Scientist: The target is an antibiotic biosynthesis monooxygenase from Paenibacillus.

Target sequence: MFIVTRTTIIEAGNSEEVLKRFSEDKPVDGMEGLIDRIVMVNTKSKEHEEVVMIIRWESKEAWKNWEKSDVHIQGHRENRGQQPPAYIISTDVKTYDVHAVKKGKASN

Starting antibody Fv: VH: QVQLPESGPRLVKPSETLSLTCSVSGESSINNILSLTWIRQHPGKGLEWIGNIYYSGYLAYSPSLKTRLTISIDTSKNQFYLRLNSATAADTAVYYCARELLQDYLDGYYTLEEVVWGQGTTVTVSS VL: DIVMTQSPLSLPVTPGEPASISCRSSQSLLTSNGKNLLDWYLQKPGQSPQLLIYLASKRASGVPDRFSGSGSGTYFTLKISRVEAEDVGVYYCMQALPRSSTFGQGTKVEIK

Here is the predicted structure of the unmutated complex.
Amino acid sequence: MFIVTRTTIIEAGNSEEVLKRFSEDKPVDGMEGLIDRIVMVNTKSKEHEEVVMIIRWESKEAWKNWEKSDVHIQGHRENRGQQPPAYIISTDVKTYDVHAVKKGKASN
Amino acid sequence: QVQLPESGPRLVKPSETLSLTCSVSGESSINNILSLTWIRQHPGKGLEWIGNIYYSGYLAYSPSLKTRLTISIDTSKNQFYLRLNSATAADTAVYYCARELLQDYLDGYYTLEEVVWGQGTTVTVSS
Amino acid sequence: DIVMTQSPLSLPVTPGEPASISCRSSQSLLTSNGKNLLDWYLQKPGQSPQLLIYLASKRASGVPDRFSGSGSGTYFTLKISRVEAEDVGVYYCMQALPRSSTFGQGTKVEIK
């Protein structure tokens, strides 16, 4: 299992637009080896809100196949020159090789 | 302030391997690079695409150079390599690397236009 | 393999006059999402190439509005509404499809 996380820090009061956009269908959603894509929000701070996207892949190889795909590369090039909205403070992308998974009783 | 210095021997003998390194420095981590492209320019001529390497390891080579060409990456050193075997005088050129950043591939396409070129390095192939 | 063909290859100009450069692609650069993956570059004397136009018609950051791009599919045009002395150099079109990045031959713009 290989996990990619995307953490977006947003000016308070503006996370709804980000949540809407991240919840739309994406070309990545049709890729072989994608387990799921989870969108989460934290609005506890008065100054900042946080939206986290967790993308779970069956393997690092499945993730690499997405990254090298024509649809991914073309998507970047088609969308060149777009500016992030002013309420986006920062974005941080991290990748994780999953070392262990412990299933809970609610696991399906 | 991303820097893309190209480096390697400036003089190469015929039949030897032309070897160049493109080093990525500055704030940009290698994880933010979508692709690196090698381009060359013969004296008094136009730009010639050599090939691309994507951070994932995907490669595309110019058909005219493909049989002699190897492009590779060392992600631990933030370095990209060009190897052109069996060099001839026709390979004399200024060699550039250029990189395209991966800004946003998952959140609705907030992609900035960031293509940065190196300063170029001259390689001469002669006896 | 996609061949890019520019015309003219040499373009002497008088400052203040308009200039136009054409670029033809052997294959369509129009994607299924209605985007043309065609870039224009300028290489000024002694410098690395710099991006002028992307997506056929969008000006790169810091590029003056006297530069405009147009066209679709297999035929594209770069226009300079009023040439200035700083605009001299070699102009290249480039296709930006995922599998390659091939250039036109270049158009040398110089003051006559």
């Amino acid at each position: 299992m290989f996990i990619v996380t995307r953490t977006t820090i947003i000016e308070a009061g503006n996370s709804e637009e980000v949540l809407k956009r991240f919840s739309e269908d994406k070309p990545v959603d049709g890729m072989e080896g994608l387990i799921d894509r989870i969108v989460m929000v934290n609005t506890k701070s008065k100054e900042h809100e946080e939206v986290v996207m967790i993308i779970r892949w069956e393997s690092k190889e499945a993730w690499k196949n997405w990254e090298k795909s024509d649809v991914h590369i073309q998507g970047h090039r088609e969308n060149r020159g777009q500016q992030p909205p002013a309420y986006i403070i920062s974005t941080d992308v991290k990748t994780y090789d999953v070392h262990a998974v412990k299933k809970g009783k609610a696991s399906n | 302030q991303v820097q893309l210095p190209e480096s390697g021997p400036r003089l190469v003998k015929p039949s030897e391997t032309l070897s160049l390194t493109c080093s990525v420095s500055g704030e940009s981590s290698i994880n933010n690079i979508l692709s690196l492209t090698w381009i060359r320019q013969h004296p008094g001529k136009g730009l010639e695409w050599i090939g691309n390497i994507y951070y994932s390891g995907y490669l595309a080579y110019s058909p005219s150079l493909k049989t002699r060409l190897t492009i590779s990456i060392d992600t631990s050193k933030n370095q990209f390599y060009l190897r052109l075997n069996s060099a001839t005088a026709a390979d004399t050129a200024v060699y550039y690397c250029a990189r395209e950043l991966l800004q946003d591939y998952l959140d609705g396409y907030y992609t900035l236009e960031e293509v940065v070129w190196g300063q170029g390095t001259t390689v001469t192939v002669s006896s | 393999d996609i061949v890019m063909t520019q015309s003219p290859l040499s373009l002497p100009v008088t400052p203040g006059e308009p200039a136009s450069i054409s670029c033809r692609s052997s294959q369509s650069l129009l994607t299924s999402n209605g985007k043309n993956l065609l870039d224009w570059y300028l290489q000024k004397p002694g410098q690395s190439p710099q991006l002028l136009i992307y997506l056929a018609s969008k000006r790169a950051s810091g590029v003056p509005d006297r530069f405009s791009g147009s066209g679709s599919g297999t035929y594209f045009t770069l226009k300079i509404s009023r040439v200035e002395a700083e605009d001299v150099g070699v102009y290249y079109c480039m296709q930006a499809l995922p599998r390659s990045s091939t250039f036109g031959q270049g158009t040398k713009v110089e003051i006559k």

None of these antibodies has been made or assayed, so the structures and binding effects are all predictions.

What does the swap heavy L34W do, numbering sequentially along each chain? Leu34, in CDR-H1, rests against target His76.

Colleague: It is predicted to boost binding, so this mutant becomes the current lead. Trp34 itself makes no lasting target contact, but heavy Tyr58 gains a hydrogen bond to target Asp70, and heavy Glu100 moves its salt bridge from target Arg77 to Arg80. The bulky ring may act indirectly, by repositioning neighbouring loops.

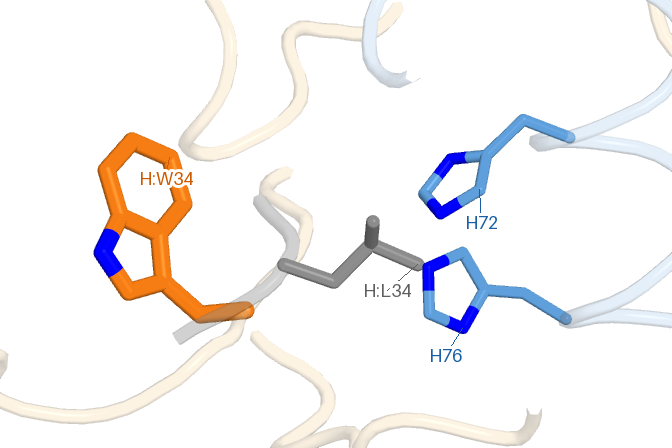
Heavy L34W near target His72 and His76, with the old side chain gray, the new one orange and target residues blue. These views use one predicted model apiece and draw its polar contacts as dashes; a bond that most other predictions lack is treated as absent in the text.

Scientist: And heavy G57K/light Y54G? Heavy Gly57 grazes target Lys68, while light Tyr54, a framework residue, lies against target Arg80 and Gly81.

Colleague: The pair is predicted to diminish binding. Neither new residue holds a target contact. Losing the aromatic surface could be costly, as could placing a lysine near target Lys68, but the effects can't be separated.

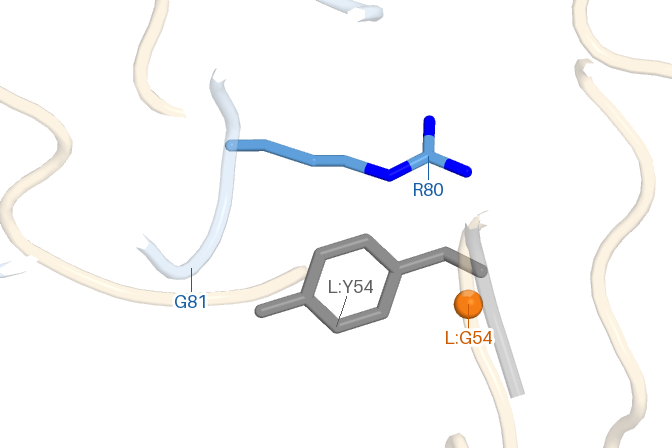
Light Y54G with target Arg80 and Gly81.

Scientist: In CDR-H2, heavy Ser56 touches target Glu67 and hydrogen-bonds to its backbone. How does S56N fare?

Colleague: Predicted binding diminishes. Asn56 keeps both interactions, so the contacts don't explain the loss.

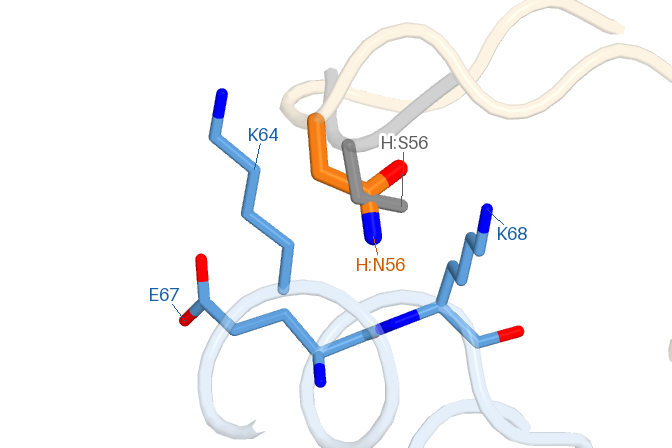
Heavy S56N with target Lys64, Glu67 and Lys68.

Scientist: What about heavy L102G? That CDR-H3 leucine sits against target His76.

Colleague: This swap is predicted to diminish binding. Gly102 offers the target no stable contact, and although heavy Trp34 now reaches target Ile73 and His76, that apparently doesn't compensate. Glycine removes hydrophobic surface and may also loosen the loop.

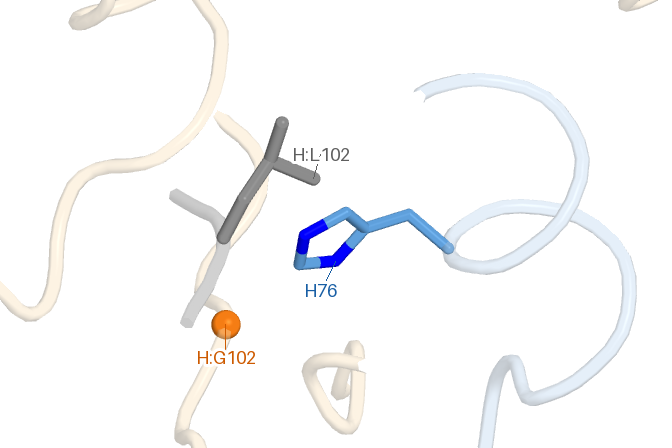
Heavy L102G with target His76.

Scientist: Light Pro98, in CDR-L3, nestles against target Asp70, Ile73 and Gln74. What happens with P98G?

Colleague: A boost in binding is predicted, and this mutant takes over as the current lead, retaining heavy Trp34. The proline's packing disappears, but the Gly98 backbone hydrogen-bonds to target Arg77. The more flexible backbone probably lets the loop turn to meet that arginine.

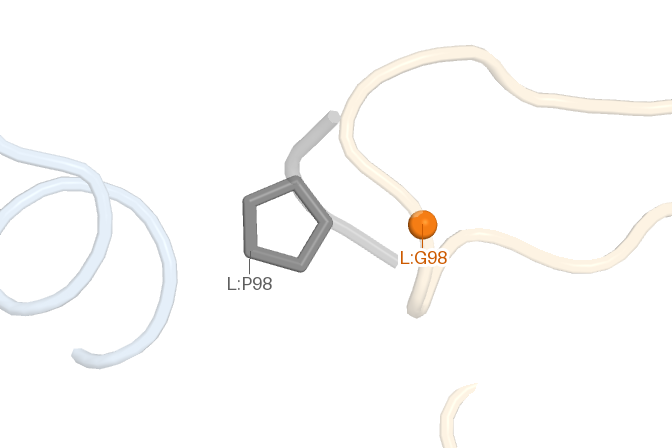
Light P98G, with the old binder overlaid on the new pose and no target residue near enough to draw.

Scientist: Next door, light Arg99 forms a salt bridge with target Asp70. What does R99G do?

Colleague: Predicted binding is essentially unchanged, and the current lead keeps its arginine. Gly99 only brushes target Arg77, and the salt bridge is gone. That bridge seems to contribute little, as often happens when water competes for the charges.

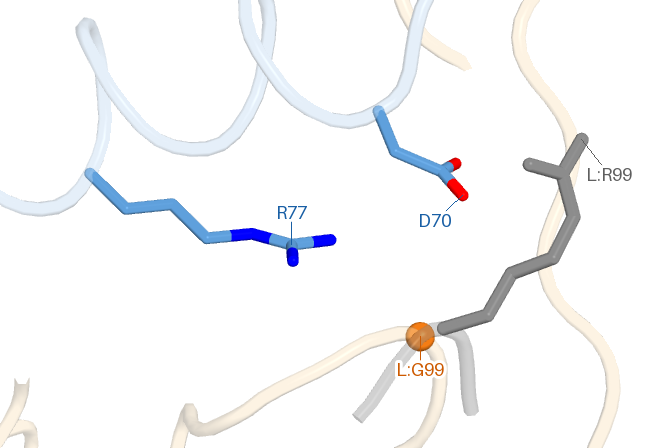
Light R99G with target Asp70 and Arg77.

Scientist: How about heavy E100F/light N33T? Heavy Glu100 is salt-bridged to target Arg80, and light Asn33, in CDR-L1, touches and hydrogen-bonds to target Glu78.

Colleague: Together they are predicted to diminish binding sharply. Phe100 finds no steady partner, while Thr33 keeps the hydrogen bond but loses the packing. I suspect the missing negative charge beside target Arg80, though neither swap appears alone.

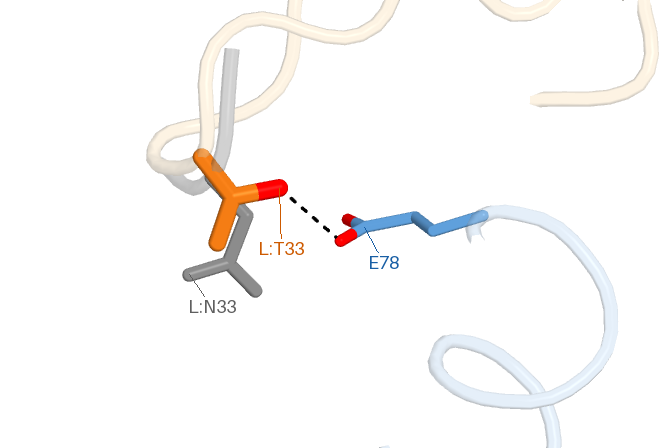
Light N33T with target Glu78.

Scientist: Light Thr31 also touches and hydrogen-bonds to target Glu78. What comes of T31H?

Colleague: It is predicted to diminish binding. His31 preserves both interactions, but light Lys35 loses contact with target Glu78, and light Leu37 with target Arg77. The larger ring may disturb how the rest of CDR-L1 sits.

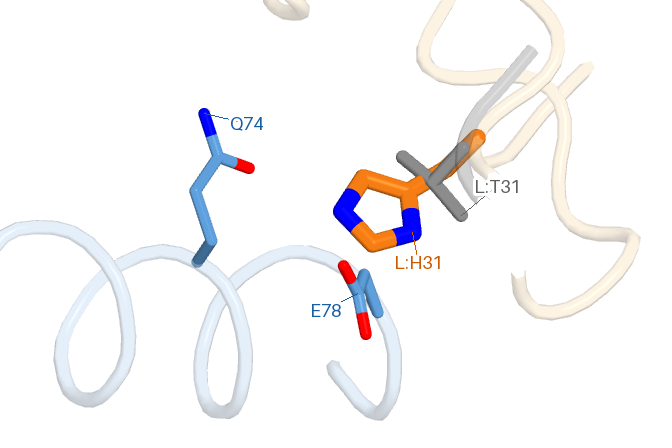
Light T31H with target Gln74 and Glu78.

Scientist: Take heavy Y58R/D104Y. Tyr58 lies against target Lys68, Asp70 and Ile73, hydrogen-bonding to Asp70, and Asp104 forms a salt bridge with target Arg6.

Colleague: This mutant is predicted to boost binding, and both swaps join the current lead. Arg58 still touches target Lys68 and Ile73 and now makes a salt bridge with Asp70, although it comes close to the similarly charged Arg77. Tyr104 hydrogen-bonds to target Arg6 and packs against Arg6, Thr91 and Val93, all in strands. Better charge pairing or broader coverage of those strands could explain the gain, so neither swap gets sole credit.

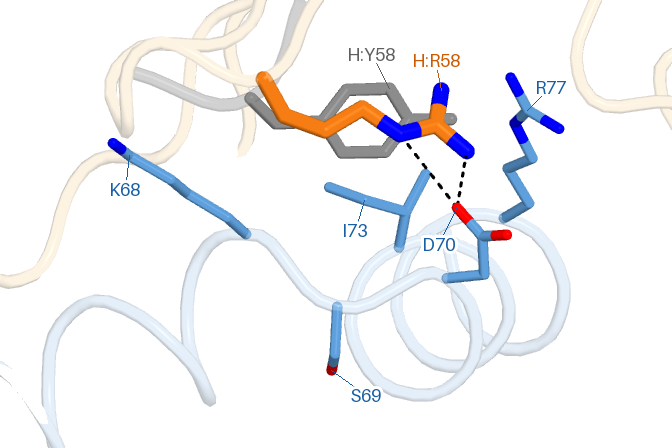
Heavy Y58R with target Lys68, Ser69, Asp70, Ile73 and Arg77.

Scientist: And heavy I30F/Y110P? Ile30 touches target Trp63 and Val93. Tyr110 rests on target His76 and Asn79 and makes backbone-to-backbone hydrogen bonds with Gly81 and Gln82.

Colleague: Predicted binding is greatly diminished. The pose shifts, Phe30 has no lasting contact, and heavy Asn31 lets go of the backbone of target Thr91 and Val93. Pro110 engages only target His76. Proline lacks an amide hydrogen, which could break the backbone pairing, but the larger Phe30 may also fit poorly.

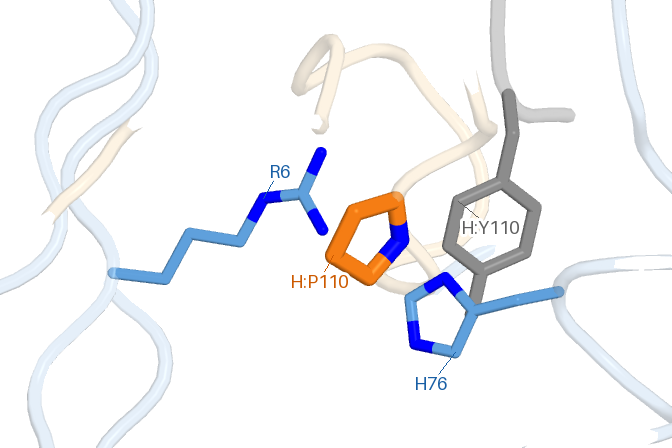
Heavy Y110P with target Arg6 and His76, the old binder overlaid on the new pose.

Scientist: What about heavy I33S/light L55Y? Heavy Ile33 contacts target His76, and light Leu55, in CDR-L2, contacts target Glu78.

Colleague: They are predicted to diminish binding severely. Ser33 loses hold of the target, while Tyr55 touches target Arg77, Glu78 and Arg80 and hydrogen-bonds to the backbone from Arg77 through Arg80. However, the pose moves, and heavy Ile30 leaves target Trp63 and Val93. Either swap might cause that displacement, which seems to outweigh the new bonds.

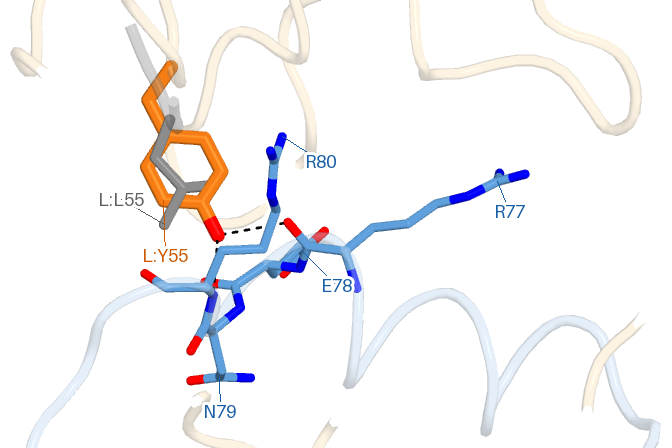
Light L55Y with target Arg77, Glu78, Asn79 and Arg80.

Scientist: Heavy Tyr105 leans on target Pro84, and its backbone hydrogen-bonds to target Thr91. How does Y105F do?

Colleague: The prediction is diminished binding. Phe105 just skims target Arg6 and Asn79, and the pose shifts, again pulling heavy Ile30 away. Only a hydroxyl is removed, and the original hydrogen bond uses the backbone, so the cause is unclear.

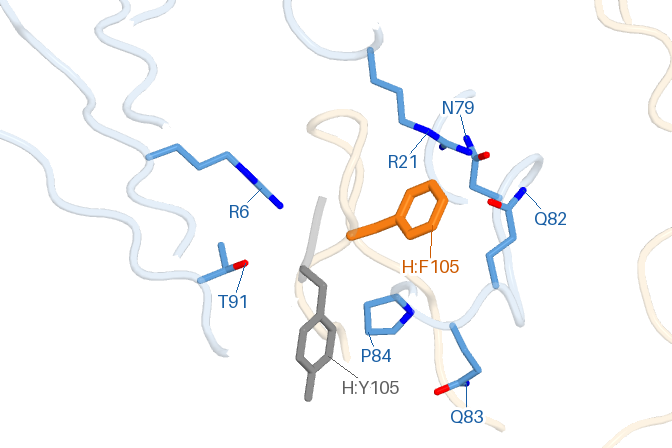
Heavy Y105F with target Arg6, Arg21, Asn79, Gln82, Gln83, Pro84 and Thr91.

Scientist: Back to light Leu55, against target Glu78. What does L55F do on its own?

Colleague: It is predicted to diminish binding. Phe55 spreads over target Arg77, Glu78 and Arg80, but light Thr31 loses its hydrogen bond to Glu78. An aromatic ring may be too bulky here, which would also fit the mutant carrying tyrosine at this position.

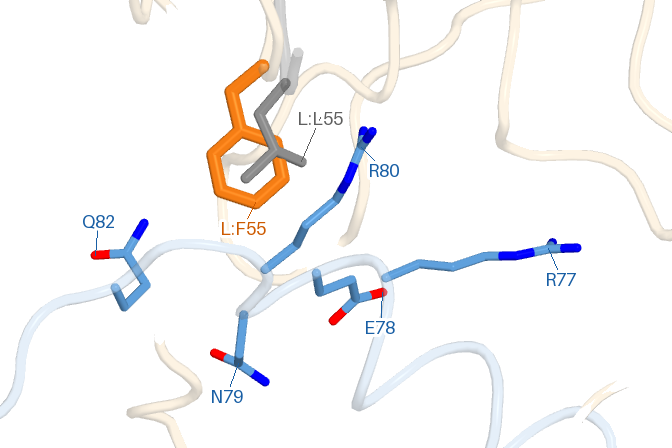
Light L55F with target Arg77, Glu78, Asn79, Arg80 and Gln82.

Scientist: Heavy Tyr54, in CDR-H2, packs against target Ile73 and hydrogen-bonds to target Arg77. What is the effect of Y54F?

Colleague: Binding is predicted to diminish steeply. Phe54 still touches Ile73 but cannot make the hydrogen bond. Farther off, heavy Tyr104 and Tyr109 lose theirs to target Arg6 and Arg21. The hydroxyl probably holds target Arg77 in place and helps steady the wider interface.

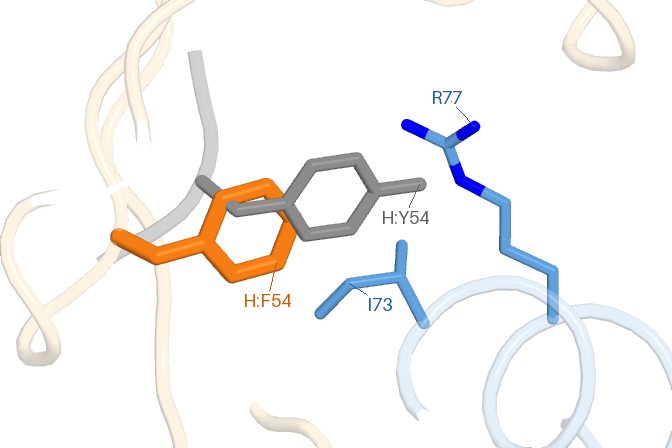
Heavy Y54F with target Ile73 and Arg77.

Scientist: What does heavy S56N do in the current lead? Ser56 still touches target Glu67 and bonds to its backbone.

Colleague: Here too it is predicted to diminish binding. Asn56 keeps the hydrogen bond but packs against target Lys68 instead, and the pose shifts, separating heavy Ile30 from target Trp63 and Val93. Losses in both backgrounds suggest that the smaller serine fits better.

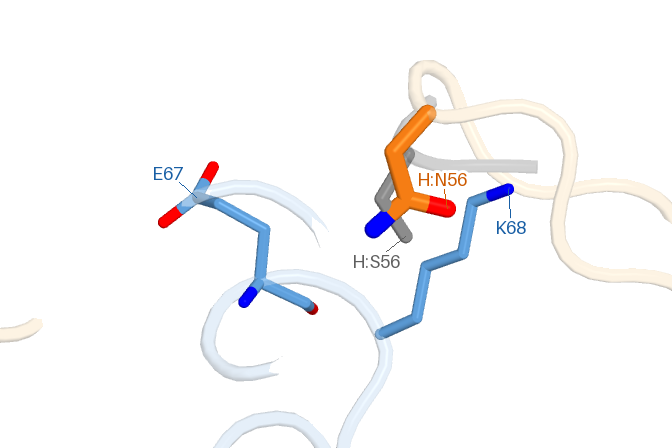
Heavy S56N with target Glu67 and Lys68.

Scientist: And light T31K/D39Y? Thr31 touches and hydrogen-bonds to target Glu78, while Asp39 forms a salt bridge with target Arg80.

Colleague: This mutant is predicted to diminish binding drastically. It yields no reliable bound structure, so its contacts can't be read. Removing a charge partner of Arg80 or crowding Glu78 could be responsible, but both are guesses.

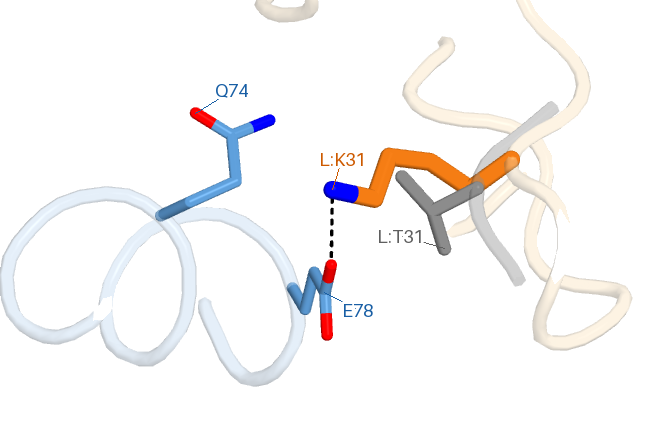
Light T31K with target Gln74 and Glu78.

Scientist: Heavy Tyr55 lies against target Glu67 and hydrogen-bonds to it. What about Y55D?

Colleague: Binding is predicted to stay about level, so the current lead stands. Asp55 gives up those contacts and puts a negative charge near Glu67. That looks unfavorable, and the contacts don't explain why it is tolerated.

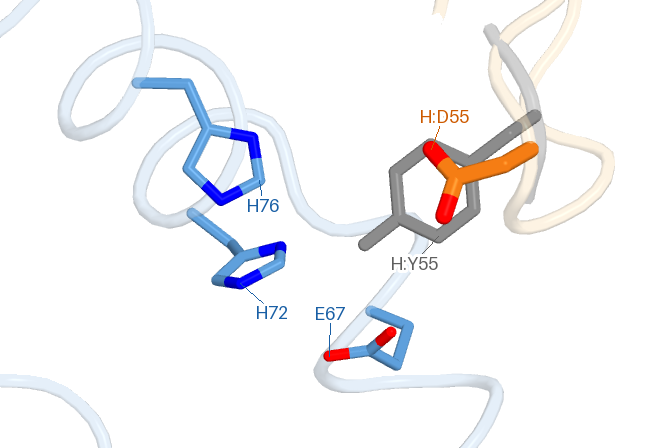
Heavy Y55D with target Glu67, His72 and His76.

Scientist: Which design is best overall?

Colleague: The one carrying heavy L34W/Y58R/D104Y and light P98G. It is predicted to bind far better than the starting antibody, with a confidently modelled interface.

Final sequence: VH: QVQLPESGPRLVKPSETLSLTCSVSGESSINNIWSLTWIRQHPGKGLEWIGNIYYSGRLAYSPSLKTRLTISIDTSKNQFYLRLNSATAADTAVYYCARELLQYYLDGYYTLEEVVWGQGTTVTVSS VL: DIVMTQSPLSLPVTPGEPASISCRSSQSLLTSNGKNLLDWYLQKPGQSPQLLIYLASKRASGVPDRFSGSGSGTYFTLKISRVEAEDVGVYYCMQALGRSSTFGQGTKVEIK

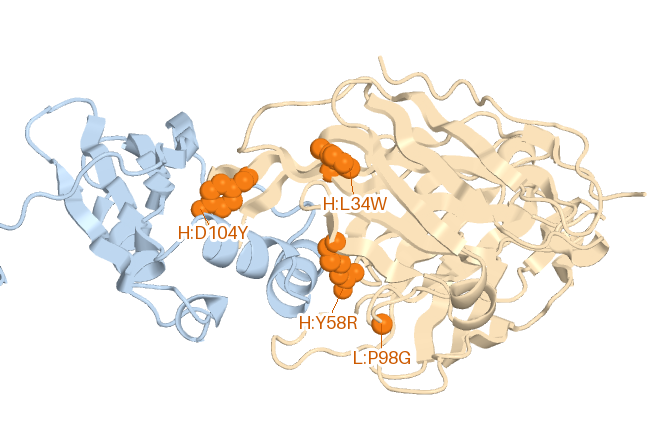
The whole final complex, with the target pale blue, the binder pale orange and side chains that differ from the start as orange spheres.

Scientist: So what does this target want from a binder?

Colleague: The predictions favor well-placed partners for target Arg77, Glu78 and Arg80. For Arg77, that means the hydroxyl of heavy Tyr54 and a flexible CDR-L3 backbone with glycine at light 98. Glu78 suits compact polar residues at light 31 and 33, with leucine at light 55. Arg80 appears to want the acidic heavy Glu100 and light Asp39 and the ring of light Tyr54, although those were only changed in pairs.

On the heavy chain, they favor tryptophan at 34, serine at 56, leucine at 102 and tyrosine at 105. Arginine at 58, facing target Asp70, and tyrosine at 104, covering the target's strands, are favored as a pair. Heavy Ile30, Ile33 and Tyr110 also look worth keeping, for hydrophobic packing and for Tyr110's backbone bonds, again on evidence from paired swaps. Light 99 and heavy 55 each tolerate the swap tried.

The predictions argue against extra bulk around target Glu78, removing the acids beside Arg80, and stripping the hydroxyl from heavy Tyr54 or Tyr105. New local contacts are a poor guide when they come with lost ones elsewhere, especially the hold of heavy Ile30 and Asn31 on target Trp63, Thr91 and Val93.